The target was the Immunity protein 30 domain-containing protein from Pseudomonas.

Target sequence: MHPSLKQALDIINIERNVAEYTQAFDAVHDVVSVFGELDLANRLFAEIPRTVPEELVAELFNLLAWQTNDNGAAMTREVETWLREQQDPRKLRIAMSLDVYPFPDAQEMHQVLSTLAVAIPEVATMCQTLMTSRKART

Starting minibinder: SLSPEEKKEFKKGIKKLIKELGIPDEKYAEYLVTSEIAYNEGAIEEVAELLKDPEEFRKYVEELIAQ

Backbone model:
């Protein structure tokens, strides 16, 4: 694992316990500088050991979104692709743990997550929680 | 464009203003604002300006919730 990425994960792990991200923002900015923005979520997922807690990876992605030139737009599309592929439960849990609703359309998110809950039962509770949190139009 | 420190304060500012305005369902409101920033080019600059005017920010959030 690249040293800048390890450092960012270590700092995030410390700072999420005290509810203030000061050094984490700088560390994540360095990750973007080292890795660039192309295919970033896929490349970081592949490099991070699967022993790293999923919630820590999700928090890394939440902070990275603020550091990219497109404000996380490309990364959001990458995780939407993970939700459509419906293959790796670790990817799916990370994608559903972000500060951004996947998919711009609430109906589309509901359709994808409803299918996912049937296809991969081990993430069904997370799918249901996220769908319930995103209210339908009145 | 915003520096890393400015982006940190901006993220905190959104959460704080939603709470101070008494907007119901604070987590949902945060999700909607963050999602607008991620999905719409120029939304971060718009929200940054709205944070300077609490009543305009309230209208913006209420419109997102109502859609």
């Amino acid at each position: 694992m690249h040293p800048s990425l390890k450092q960012a994960l270590d700092i995030i792990n410390i700072e999420r316990n005290v509810a203030e991200y000061t050094q984490a923002f700088d560390a994540v900015h360095d990750v973007v500088s080292v890795f660039g923005e192309l295919d970033l979520a896929n490349r970081l997922f592949a490099e991070i050991p699967r022993t790293v807690p999923e919630e820590l990876v999700a928090e890394l992605f939440n902070l990275l979104a603020w550091q990219t030139n497109d404000n996380g737009a490309a990364m959001t599309r990458e995780v939407e692709t993970w939700l459509r592929e419906q293959q790796d439960p670790r990817k799916l849990r990370i994608a559903m743990s972000l500060d951004v609703y996947p998919f711009p359309d609430a109906q589309e998110m509901h359709q994808v997550l409803s299918t996912l809950a049937v296809a991969i039962p081990e993430v069904a509770t997370m799918c249901q929680t996220l769908m319930t949190s995103r209210k339908a139009r009145t | 464009s915003l520096s890393p420190e400015e982006k940190k304060e901006f993220k905190k500012g959104i959460k704080k203003l939603i709470k101070e305005l008494g907007i119901p369902d604070e987590k949902y409101a945060e999700y909607l604002v963050t999602s607008e920033i991620a999905y719409n080019e120029g939304a971060i600059e718009e929200v940054a300006e709205l944070l300077k005017d609490p009543e305009e920010f309230r209208k913006y959030v209420e419109e997102l919730i109502a859609q």

Every structure and outcome here came from computer prediction, and none from laboratory measurement.

## Trial 1

We begin with K8R, Y28H and Y31S, which sent computed binding sharply up. In the binder's second helix, His28 made hydrogen bonds to target Tyr101 and the Ser133 backbone, which tyrosine had not. Ser31 bonded to the target backbone at Asp99 instead of Leu98, while Arg8, in the first helix, added contact with target Thr22. Smaller side chains may have fitted better around Tyr101, though no substitution was tested alone. All three were carried forward.

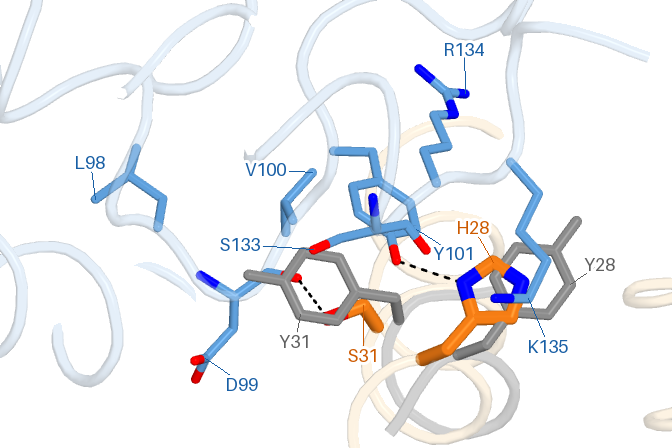
Y28H and Y31S near target Asp99, Tyr101 and Ser133, with old side chains gray, new ones orange and target residues blue. The close-ups each come from a single predicted structure, whose polar contacts are dashed; the discussion ignores those that don't recur across predictions.

## Trial 2

Next came P4K and S31H, which ranked worse than the best design so far. Binder Lys4 gained a salt bridge to target Asp26 but lost proline's contact with Phe25. His31 gave up serine's hydrogen bond to the target's Asp99 backbone. Either loss might have outweighed the new charge pair.

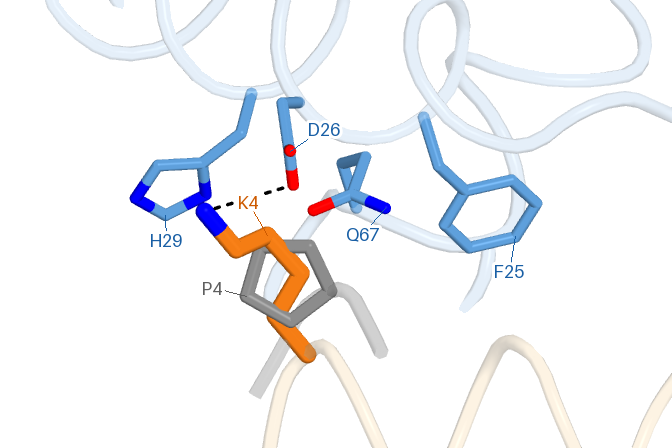
P4K beside target Phe25, Asp26 and His29.

## Trial 3

D25T with Y39F was strongly disfavored by the calculation. Consider what a hydroxyl can do: binder Tyr39 had hydrogen-bonded to target Glu80 and the backbone of Tyr101 and Phe103. Phenylalanine kept much of the packing but none of those bonds. Binder Thr25 also lost aspartate's salt bridge to target Lys135, so the cost may have been shared.

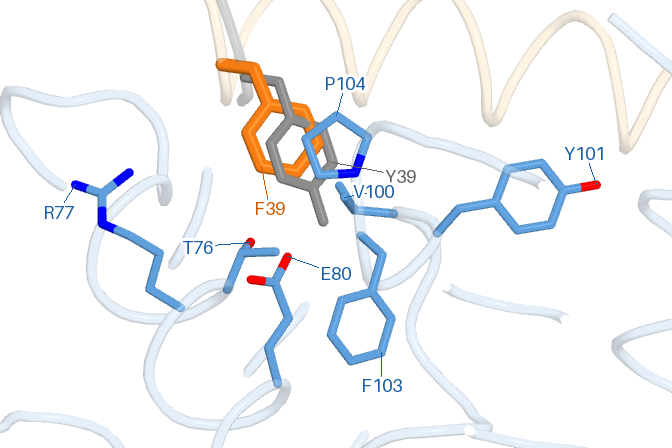
Y39F among target Glu80, Tyr101 and Phe103.

## Trial 4

With D25W and H28N, computed binding went far down. Trp25, in a binder loop, rested against target Arg137 in place of the salt bridge to Lys135. Asn28 preserved histidine's hydrogen bonds but not its packing against target Tyr101, Arg134 and Lys135, suggesting that the ring itself was useful.

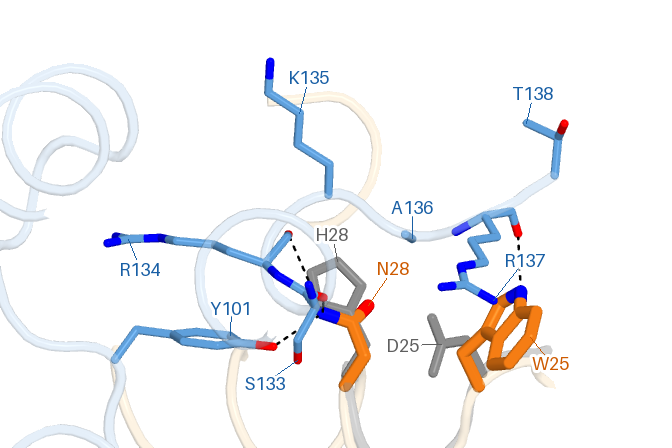
H28N and D25W near target Tyr101, Lys135 and Arg137.

## Trial 5

P4L, I37L and Y39W together ranked far worse. The bulkier Trp39 made none of tyrosine's hydrogen bonds, Leu4 lost target Phe25 and Asp26, and Leu37 lost target Asn71. The salt bridge from binder Asp25 disappeared too, so contacts thinned across the interface.

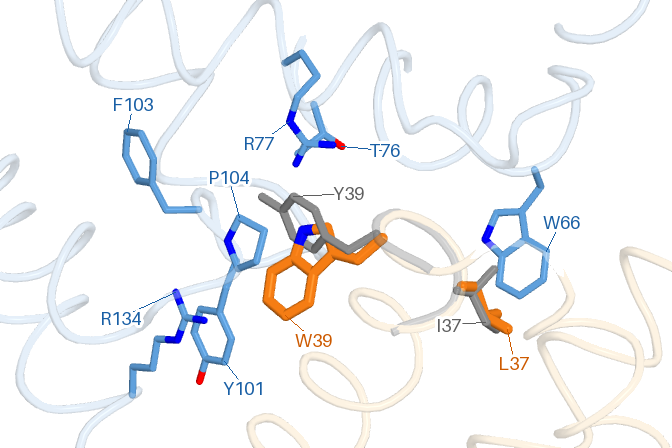
Y39W and I37L with target Trp66, Tyr101 and Pro104.

## Trial 6

The calculation heavily disfavored R8I with S35I. Binder Arg8 had lain against target Thr22 and Phe25, and Ser35 had hydrogen-bonded to the target's Tyr101 backbone. An isoleucine side chain cannot make that bond, but this binder could not be placed reliably, so its contacts offered no explanation.

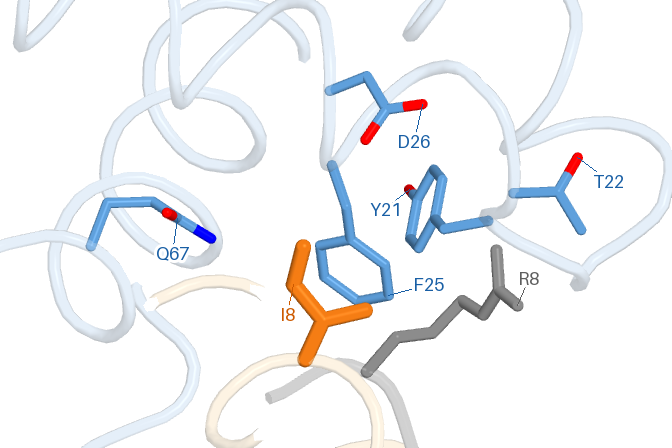
R8I with target Thr22 and Phe25.

## Trial 7

S31R, T34V and S35E drove computed binding steeply down. Binder Glu35 traded the Tyr101 backbone bond for a salt bridge to target Arg137, while Arg31 bonded to the target backbone at Leu98 instead of Asp99. Val34 still touched target Val100. Elsewhere, binder Asp25 lost its salt bridge and binder Glu30 came close to target Asp99, a potentially repulsive pairing.

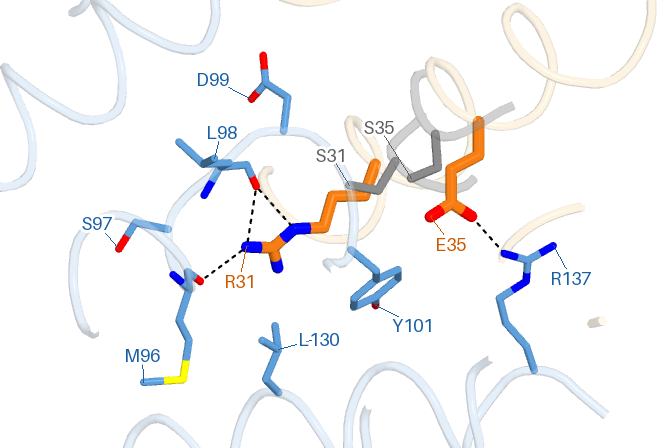
S31R and S35E near target Leu98, Asp99, Tyr101 and Arg137.

## Trial 8

Now to K11R and E30F, which ranked better. Binder Arg11 kept lysine's contacts with target Phe25 and Trp66, adding Tyr21 and a salt bridge to Asp99. Binder Phe30 settled against that same aspartate, where glutamate had had no lasting partner. Wider packing and the removal of a nearby negative charge may both have helped. The pair joined the best design so far.

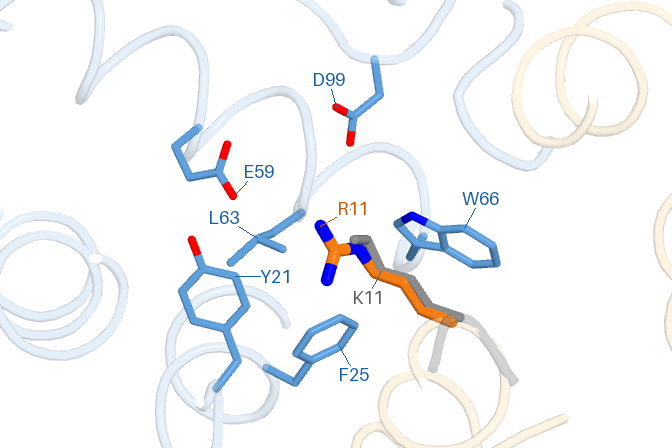
K11R among target Tyr21, Phe25, Trp66 and Asp99.

## Trial 9

K7N with I44A was favored by the calculation, and both were kept. Binder Asn7 retained the hydrogen bond to the target's Trp66 backbone and now packed against that residue, as did binder Phe30 and Thr34. This closer fit perhaps made up for Ala44 only grazing target Asn71 and for binder Arg11 losing its Asp99 salt bridge.

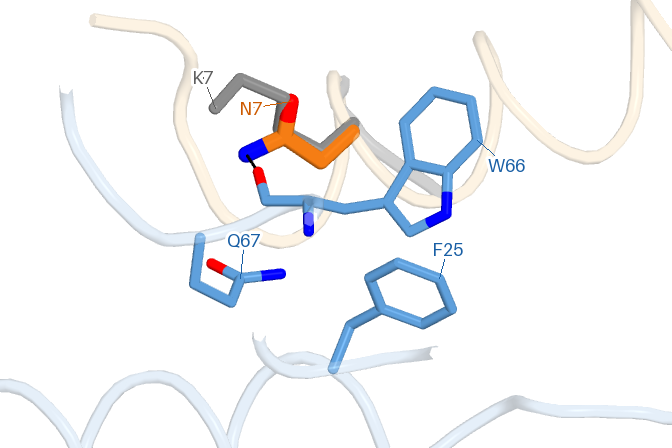
K7N beside target Phe25, Trp66 and Gln67.

## Trial 10

K12V, I65V and A66L left computed binding about level and were not kept. Binder Val12 lost lysine's salt bridge to target Glu20, and positions 65 and 66 lost their faint contact with target Thr138. Those interactions seemed dispensable, at least in this combination.

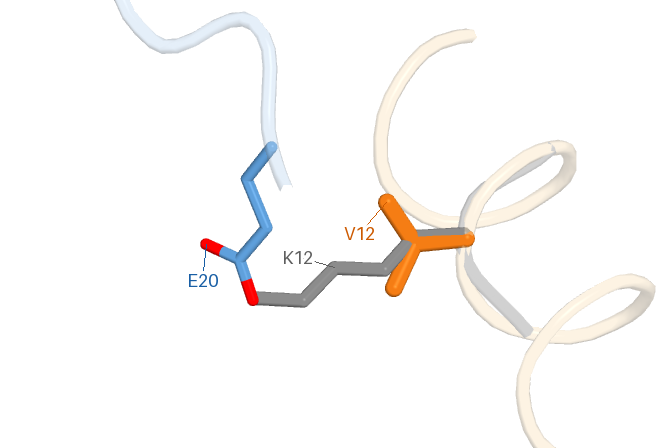
K12V with target Glu20.

## Trial 11

T34A and Y39H ranked about the same as the best design so far, which stayed in place. Binder His39 lost the bond to target Glu80, but made one to Arg77 and held on to the Tyr101 backbone. A smaller polar ring could apparently stand in for tyrosine. Ala34 only brushed target Trp66, where threonine had packed.

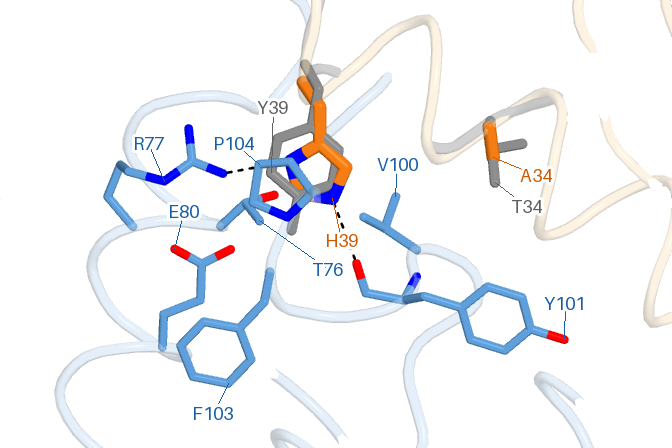
Y39H and T34A near target Arg77, Glu80, Val100 and Tyr101.

## Trial 12

After R11Q, H28E and I37H, computed binding went down a long way. Binder Gln11 lost target Tyr21 and Leu63, along with the salt bridge that arginine by then made to Glu59. Glu28 scarcely reached target Tyr101 and made none of histidine's hydrogen bonds. His37 kept isoleucine's partners, so the clearer losses lay at the other two positions.

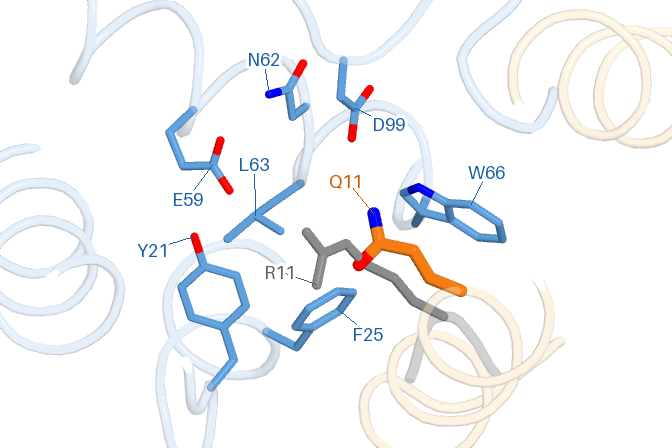
R11Q among target Tyr21, Glu59, Leu63 and Trp66.

## Trial 13

The calculation was largely indifferent to R8K with A44R, and neither was retained. Binder Lys8 met target Phe25 as arginine had. Arg44 gained a hydrogen bond to target Asn71, and binder Asn7 gained one to target Gln67. Notice that extra bonds did not guarantee a better rank.

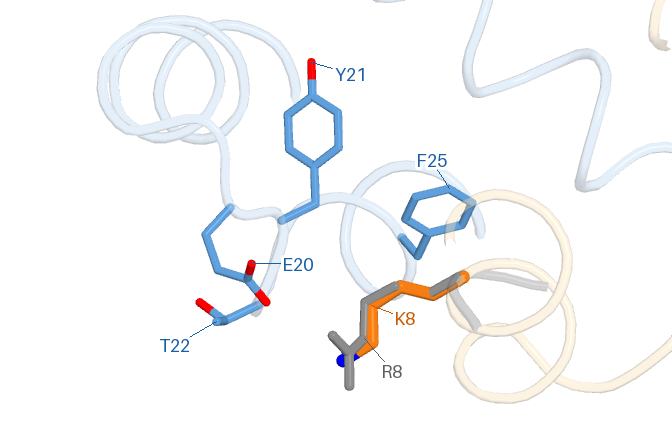
R8K beside target Thr22 and Phe25.

## Trial 14

P4M, S31Y and A38N ranked much worse. Binder Asn38 kept alanine's contact with target Val100 and added hydrogen bonds to Thr76 and the backbone of Asn71 and Gly72. However, Met4 lost target Phe25, Tyr31 moved its bond from target Asp99 to Leu98, and binder Phe30 left target Trp66. The asparagine's own effect could not be separated out.

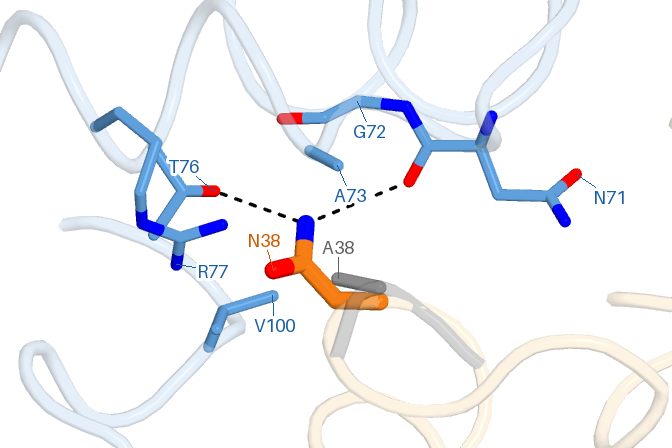
A38N among target Asn71, Gly72, Thr76 and Val100.

## Trial 15

P4I with I37H was disfavored by the calculation. Both binder positions kept their target partners, although binder Asn7 no longer packed against target Trp66. The contacts did not clearly explain this result.

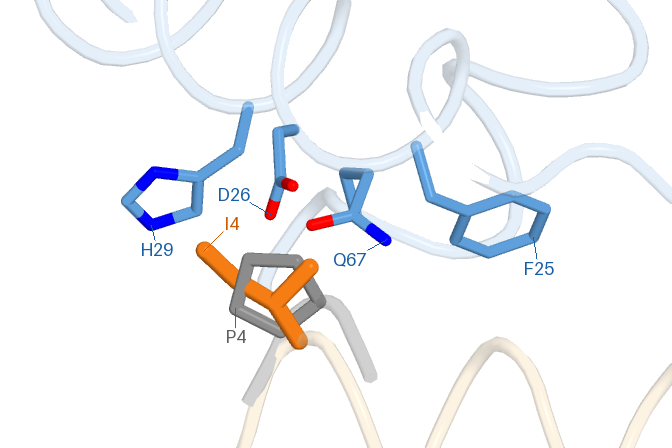
P4I beside target Phe25, Asp26 and His29.

## Trial 16

With Y39R and A44I, computed binding held roughly steady, and the pair was not adopted. Binder Arg39 formed a salt bridge to target Glu80 and kept the Tyr101 backbone bond, plausibly covering tyrosine's polar role. Ile44 restored packing against target Asn71, while binder Phe30 lost target Trp66.

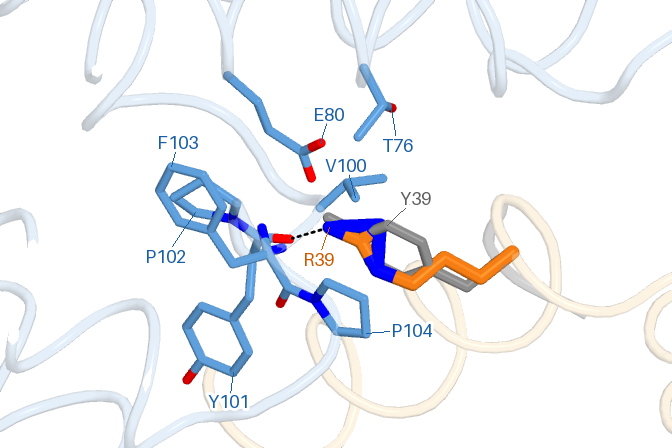
Y39R near target Glu80, Tyr101, Phe103 and Pro104.

## The overall best design

The best design came from trial 9. It carried K7N, K8R, K11R, Y28H, E30F, Y31S and I44A, ranked far better than the start, and had a confidently predicted interface.

Final sequence: SLSPEENREFRKGIKKLIKELGIPDEKHAFSLVTSEIAYNEGAAEEVAELLKDPEEFRKYVEELIAQ

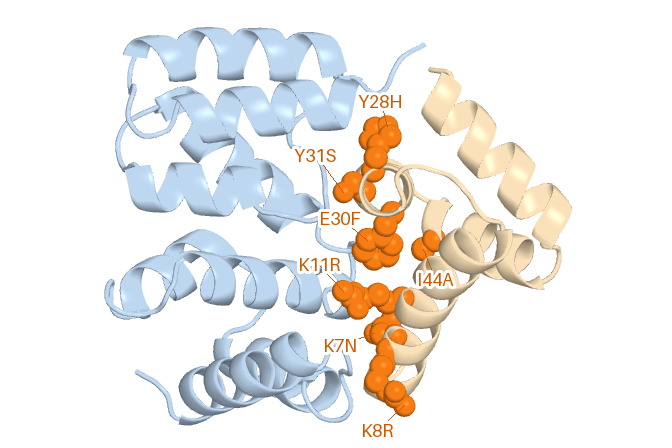
The whole final complex, with the target pale blue, the binder pale orange and side chains that differ from the start as orange spheres.

So what did this target want? Around its Phe25 and Trp66, the predictions favored broad packing from binder Pro4, Asn7, Phe10, Arg11, Phe30 and Ile37, with either arginine or lysine at position 8. Along the target loop from Asp99 to Pro104, they favored hydrogen bonding: a compact polar ring at binder position 28, small serines at 31 and 35, and a donor at 39 that reached the target's Tyr101 backbone, as tyrosine, histidine and arginine all did.

The choices to avoid, by these predictions, were replacing binder Pro4, Asp25, His28 or Ile37, enlarging Ser31 or Ser35, and putting phenylalanine or tryptophan at 39. Because substitutions always came in groups, each preference remained an inference. Overall, the calculation favored close packing and bonds to the target's backbone more consistently than added salt bridges.